Researcher: The target is a Ner winged helix-turn-helix DNA-binding domain-containing protein from Rhodoblastus: MTASSHVPSGWHRADIIAAVRKRGSTLSEMGRNIGLAPKSMHWALGKRHPRANVAISKFIGVPLHELWPSFYPAPLAEATPENALLSRKKAS

The starting nanobody, numbered sequentially along its chain, is: QVQLQESGGGLVQSGGSLRLSCAASRNISSLNSMGWYRQAPGNQRELVASINFVGFASYVDSVKGRFTISRDIAENTVYLQMNSLNPEDTAVYYCKGSRWEGDIEIYYWGKGTQVTVSS

The two are predicted to dock like this:
Amino acid sequence: MTASSHVPSGWHRADIIAAVRKRGSTLSEMGRNIGLAPKSMHWALGKRHPRANVAISKFIGVPLHELWPSFYPAPLAEATPENALLSRKKAS
Amino acid sequence: QVQLQESGGGLVQSGGSLRLSCAASRNISSLNSMGWYRQAPGNQRELVASINFVGFASYVDSVKGRFTISRDIAENTVYLQMNSLNPEDTAVYYCKGSRWEGDIEIYYWGKGTQVTVSS
């Protein structure tokens, strides 16, 4: 029985911090660059915070879904020209 | 627009090896990440392995030590070496590329290649 069958594979916060440091930065420095306090950046390691999540994902080159699969589901690759035409913007 | 084409799938006995290739239609160094996902019948498509723009690779636990992702920038190709295969690895394997355009994350998917592991 595998222990991970019900838990999406995401990155542990320690691994995210390590990846940022290996690229020569810190969460605090990244926060300053986008106008977020260090505690907001650390909070975003385990919570959905698009501004912080996007910045981290871009910096370490790891897609949002891989870092936080519970917040960012993998996109489906299904699209046809007909579906694209019929996929008019829903009100939301 | 990036087109991705997988190859190298097939039928293999348990314990065997396969190497998947994913050829990209343009320079893969322009992508933030490339990786492999798989989907078995009745399951959701799941991440297997990924490699980012600096060459850092990551794997899901179930394949660590058995699978190796690598890339060849000159050939615009990403590889997945799969060793010690077992029947639970049977799935369609999809190559995925991603990049950022502003704050929008863009994804590219291949058509998939079947891997079947017999007992």

Modeller: All structures and binding changes here are computed, not measured.

Researcher: What does A57T+S58G+W100Y+E105Q do in the first trial?

Modeller: Predicted affinity rises, and all four substitutions carry forward. In CDR3, Tyr100 gives up tryptophan's packing against target Val54, Lys58 and Leu64, and Gln105 loses glutamate's hydrogen bond to the target's Leu64 backbone. In CDR2, Thr57 and Gly58 only graze target Trp11 and Asp15. But the binder shifts, so its Ser50 hydrogen-bonds to target Trp11, its Phe56 meets target Arg23, and its Tyr59 pairs backbones with target His12. That new seating may explain the gain, though no single substitution can be credited.

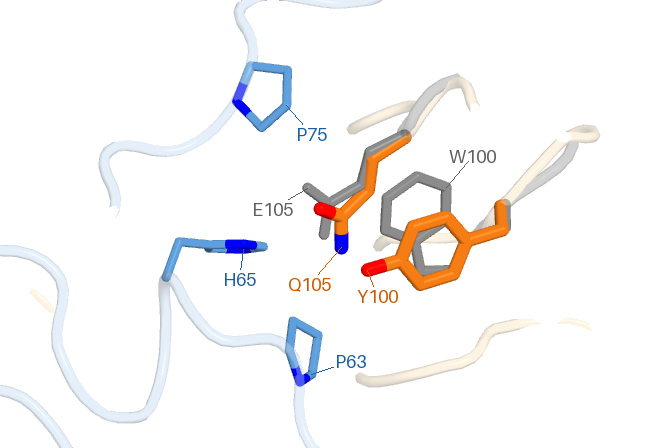
E105Q and W100Y near target Pro63, His65 and Pro75, with old side chains gray, new ones orange and target residues blue. In every panel, a dashed line is a polar contact in that particular model; the text follows the consensus of the predictions, so the two can differ.

Researcher: What about N32I, in CDR1?

Modeller: The modelled interaction gets much weaker, with no reliable binding arrangement. Binder Asn32 has no stable target contact, so the contacts don't explain this. Branched, nonpolar isoleucine might disturb the loop's shape.

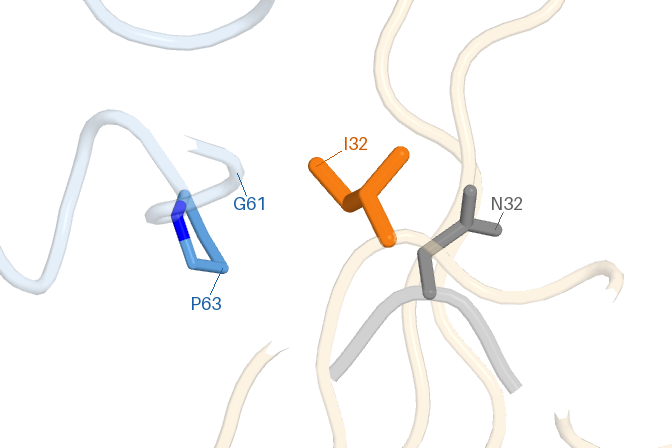
N32I near target Gly61 and Pro63.

Researcher: And N52D+Y59F+S98A+Y108K?

Modeller: Predicted affinity falls sharply, and no placement is convincing. Binder Asn52 hydrogen-bonds to the backbone of target Ile60 and Gly61. Aspartate lacks its amide donor, a plausible problem beside backbone carbonyls. The other substitutions strip hydroxyls from the binder's Tyr59 and its lightly engaged Ser98 and Tyr108, and may contribute.

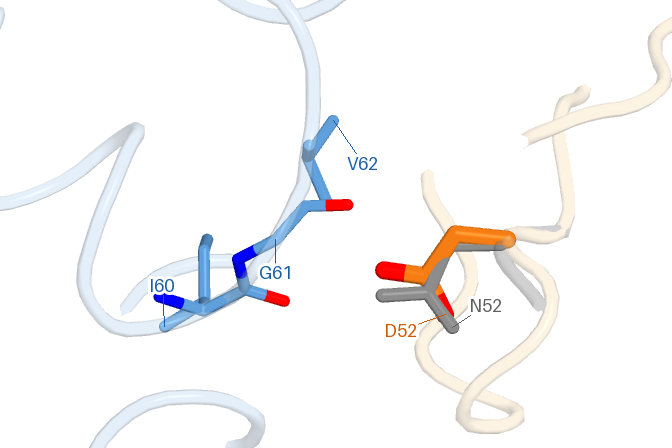
N52D beside target Ile60, Gly61 and Val62.

Researcher: How does F56I+G58A+Y107L+Y108S fare?

Modeller: It is a far poorer predicted binder. Binder Phe56 lies against target Ala19, Lys22 and Arg23, contacts that Ile56 lacks here. Leu107 keeps target His65 and Pro75 but loses Ala74, while Ala58 and Ser108 make no lasting contact. The binder moves, gaining hydrogen bonds from its Tyr37 but losing those to target Trp11, His12 and Asp15, apparently a poor exchange.

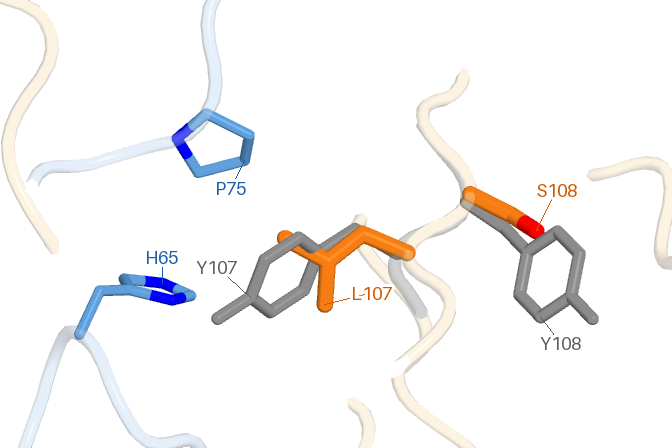
Y107L and Y108S, with target His65 and Pro75.

Researcher: What happens with S33G+N52F+F56M+G58P?

Modeller: It underperforms badly in silico, without a dependable pose. Glycine cannot make binder Ser33's hydrogen bond to target Glu66, and phenylalanine cannot replace Asn52's bonds to the target backbone. Met56 also removes a packing ring, and Pro58 constrains CDR2. Any of these could matter.

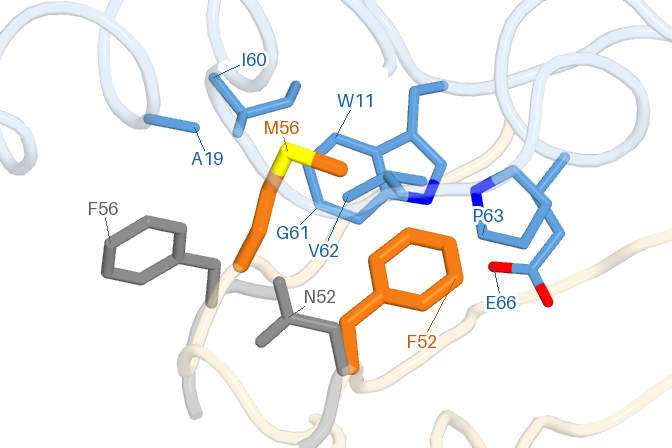
F56M and N52F near target Trp11, Ala19, Ile60 and Gly61.

Researcher: And N52T+Q105E+I106F+Y107V?

Modeller: Predicted affinity is much lower, and the placement is uncertain. Threonine may be too short for binder Asn52's hydrogen bonds, and valine offers less surface than Tyr107 presents to target His65, Ala74 and Pro75. Binder positions 105 and 106 have little or no contact to lose, though they cannot be ruled out.

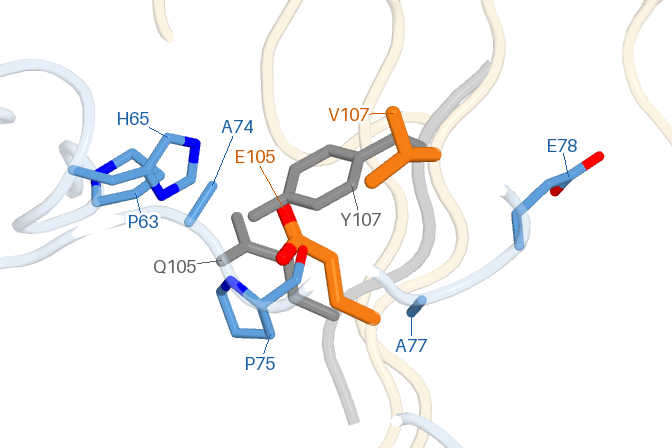
Y107V and Q105E near target Pro63, His65, Ala74 and Pro75.

Researcher: What comes of N52D+G58L+D103E+I104P?

Modeller: A steep drop in predicted affinity, with no trustworthy complex. Binder position 52 again loses its donor, Leu58 adds bulk near target Trp11, and proline replaces Ile104, which rests against target Ala84 and Arg88. Binder Asp103 has no regular partner. The effects can't be separated.

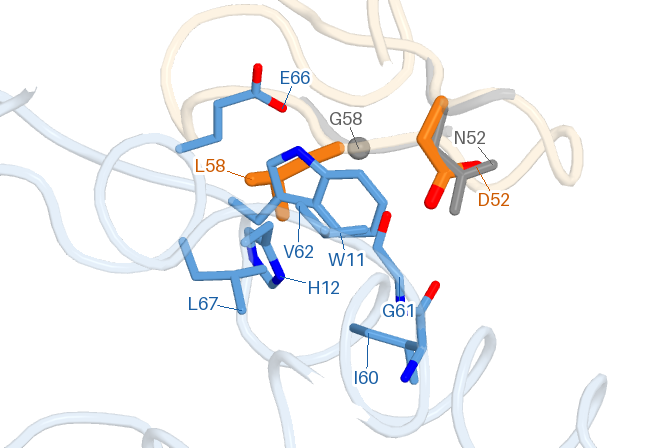
N52D and G58L near target Trp11, Ile60, Gly61 and Glu66.

Researcher: What about G58L alone?

Modeller: The modelled interaction is far weaker. Where binder Gly58 only skims the surface, leucine presses against target Trp11 and Glu66. The binder shifts, and its Ser50, Phe56 and Tyr59 lose their links to target Trp11, Arg23 and His12, respectively. I infer that glycine leaves room for a close approach, which is worth more than the added packing.

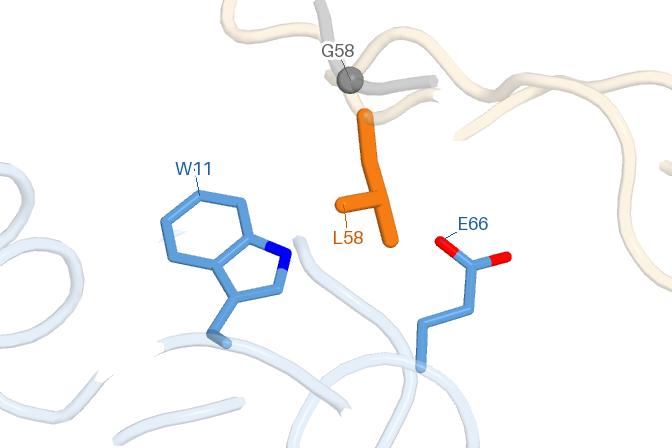
G58L beside target Trp11 and Glu66.

Researcher: And S50A, in CDR2?

Modeller: Predicted affinity falls a long way, and no clear pose remains. Binder Ser50 hydrogen-bonds to target Trp11 and Glu66. A hydroxyl can accept from an indole NH while donating to a carboxylate. Alanine removes just that group, suggesting that this small bridge anchors the interface.

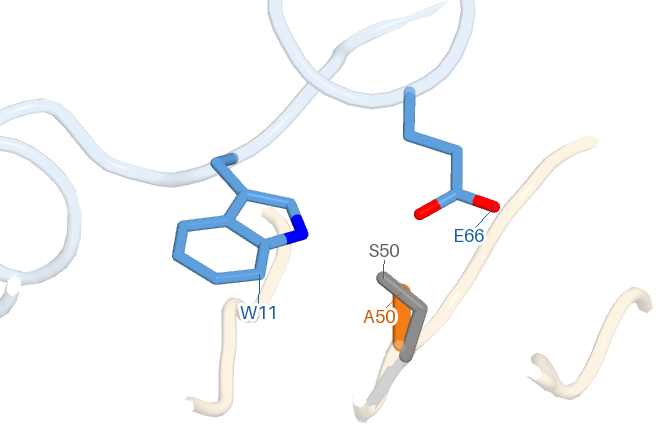
S50A beside target Trp11 and Glu66.

Researcher: How does T57I do in the same loop?

Modeller: It underperforms in silico. Binder Thr57 brushes target Trp11 and Asp15, while isoleucine holds no contact. The binder shifts toward target Gly61, Pro63 and His65 and loses its hydrogen bonds to target Trp11, His12 and Asp15. A smaller, polar side chain may suit the spot beside that aspartate better.

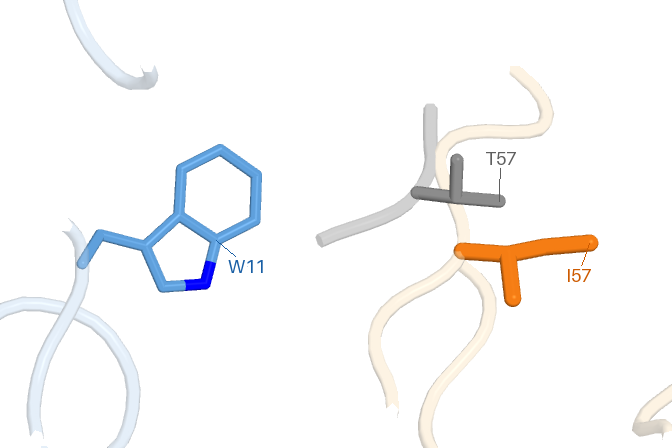
T57I near target Trp11.

Researcher: What about S50D+Y59F+D103H+Y108F?

Modeller: Predicted affinity is far lower, with no credible placement. Asp50 replaces the bridging hydroxyl with a negative charge beside target Glu66, where repulsion is likely. The binder's Tyr59, marginal Tyr108 and unengaged Asp103 also change, so that explanation stays tentative.

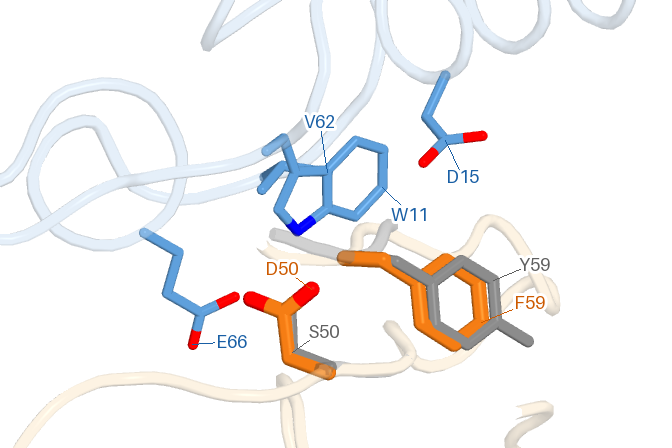
Y59F and S50D near target Trp11, Asp15, Val62 and Glu66.

Researcher: And Y59L on its own?

Modeller: It is a much poorer predicted binder and finds no settled pose. Binder Tyr59 bonds to target His12 and Asp15 through its backbone, which leucine retains, so the contacts don't directly explain the loss. The side chain may help position that stretch of CDR2.

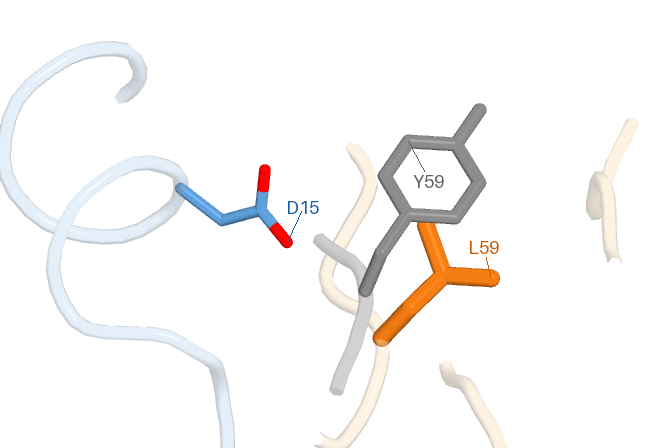
Y59L near target Asp15.

Researcher: What does S33L+G58Q+I104R+Q105N do?

Modeller: The modelled interaction weakens greatly, leaving the arrangement unresolved. Leu33 cannot hydrogen-bond to target Glu66 as serine does, and Gln58 may crowd target Trp11. Arg104 puts positive charge where isoleucine touches target Arg88, while Asn105 shortens a side chain with little contact. No cause is isolated.

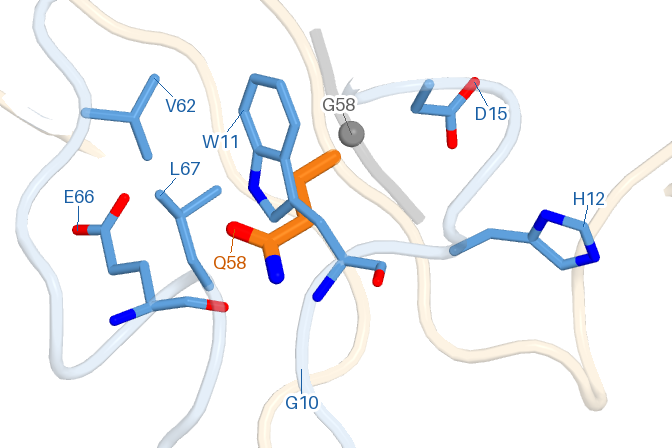
G58Q near target Trp11, His12, Asp15 and Glu66.

Researcher: And Y59F+Y100N+D103R+Y107H?

Modeller: It underperforms by a wide margin in silico, with no reliable pose. Binder Tyr100 and Asp103 have no lasting target contacts. Phe59 might subtly unsettle the backbone pairing with target His12, and His107 offers a smaller ring to target His65, Ala74 and Pro75, but both explanations are guesses.

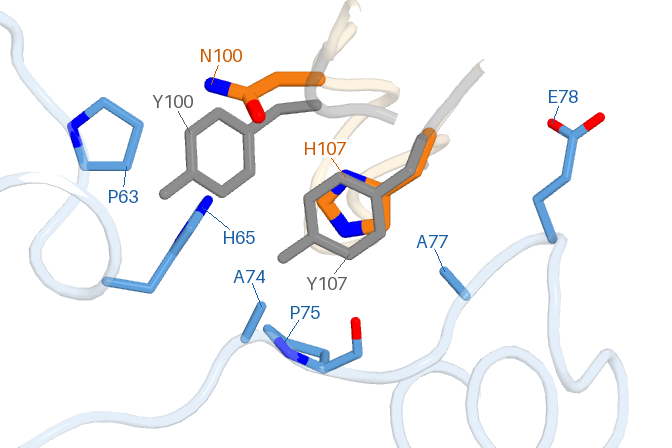
Y107H and Y100N near target Pro63, His65, Ala74 and Pro75.

Researcher: How about S98T, in CDR3?

Modeller: Predicted affinity is higher, so Thr98 joins the best design so far. Serine and threonine both make only glancing contact with target Glu66, so the contacts leave the gain unexplained. The pose shifts, and perhaps the added methyl steadies the loop while preserving the hydroxyl.

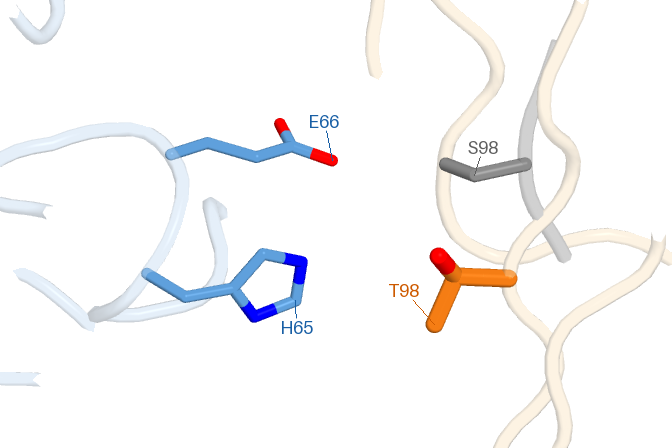
S98T near target His65 and Glu66.

Researcher: On that background, what does F56I+Y59K+I106F+Y107I do?

Modeller: Predicted affinity falls heavily. This time Ile56 keeps phenylalanine's packing partners, and Lys59 keeps tyrosine's backbone bonds. Phe106 gains target Pro81 and Ala84, but Ile107 loses target His65. As the binder shifts, its Lys96 gains a salt bridge with target Glu66, its Lys64 loses one with target Asp15, and its Asn52 lets go of target Gly61. The losses seem to outweigh the gains.

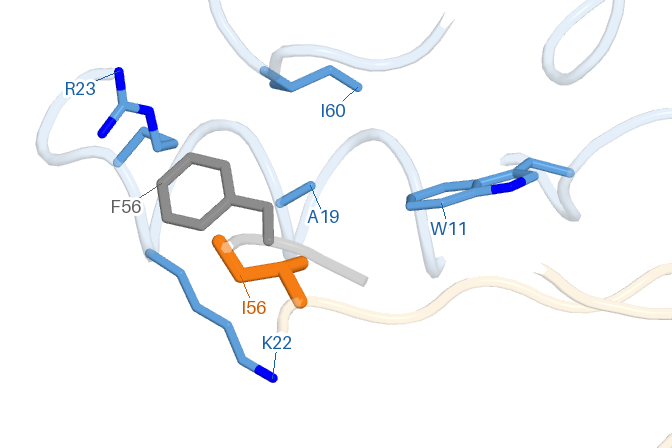
F56I near target Trp11, Ala19, Lys22, Arg23 and Ile60.

Researcher: And G58R+Q105E+I106Y+Y107V?

Modeller: The modelled interaction gets far weaker, with no convincing pose. Arg58 probably crowds target Trp11, and Val107 removes the ring lying against target His65 and Pro75. Binder Gln105 now bonds to target Ser87 through its backbone, which glutamate could in principle also do, and Ile106 only brushes target Leu85. Their share of the loss is unclear.

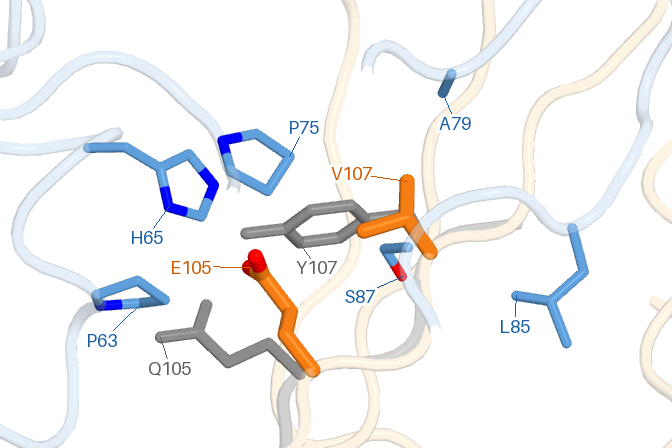
Y107V and Q105E near target His65, Pro75, Leu85 and Ser87.

Researcher: Which design comes out best overall?

Modeller: The one carrying A57T+S58G+S98T+W100Y+E105Q. It is a far better predicted binder than the start, with moderate confidence in its interface. Its sequence is: QVQLQESGGGLVQSGGSLRLSCAASRNISSLNSMGWYRQAPGNQRELVASINFVGFTGYVDSVKGRFTISRDIAENTVYLQMNSLNPEDTAVYYCKGTRYEGDIQIYYWGKGTQVTVSS

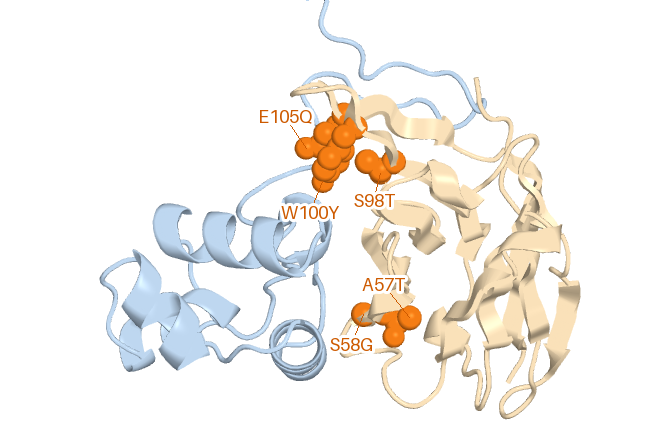
The final complex, with the target pale blue, the binder pale orange and side chains that differ from the start as orange spheres.

Researcher: What does this target want from a binder?

Modeller: The predictions favor a close fit of CDR2 against target Trp11, His12 and Asp15. Single substitutions support a small hydroxyl at binder position 50, bridging target Trp11 and Glu66, and glycine at 58. They also favor threonine over isoleucine at 57, tyrosine over leucine at 59, asparagine over isoleucine at 32, and threonine over serine at 98.

Combined substitutions suggest, less firmly, keeping binder Ser33 for target Glu66 and Asn52 for the target's Ile60 and Gly61 backbone. The same goes for aromatic rings at binder position 56, against target Ala19, Lys22 and Arg23, and at 107, against target His65 and Pro75. The framework contributes too, with binder Asp61 meeting target His12 and binder Lys64 pairing with target Asp15.

The predictions argue against bulk at binder position 58, losing the hydroxyl at 50, probably adding acid at 50 or 52, and gaining packing at the cost of the hydrogen bonds around target Trp11 and His12.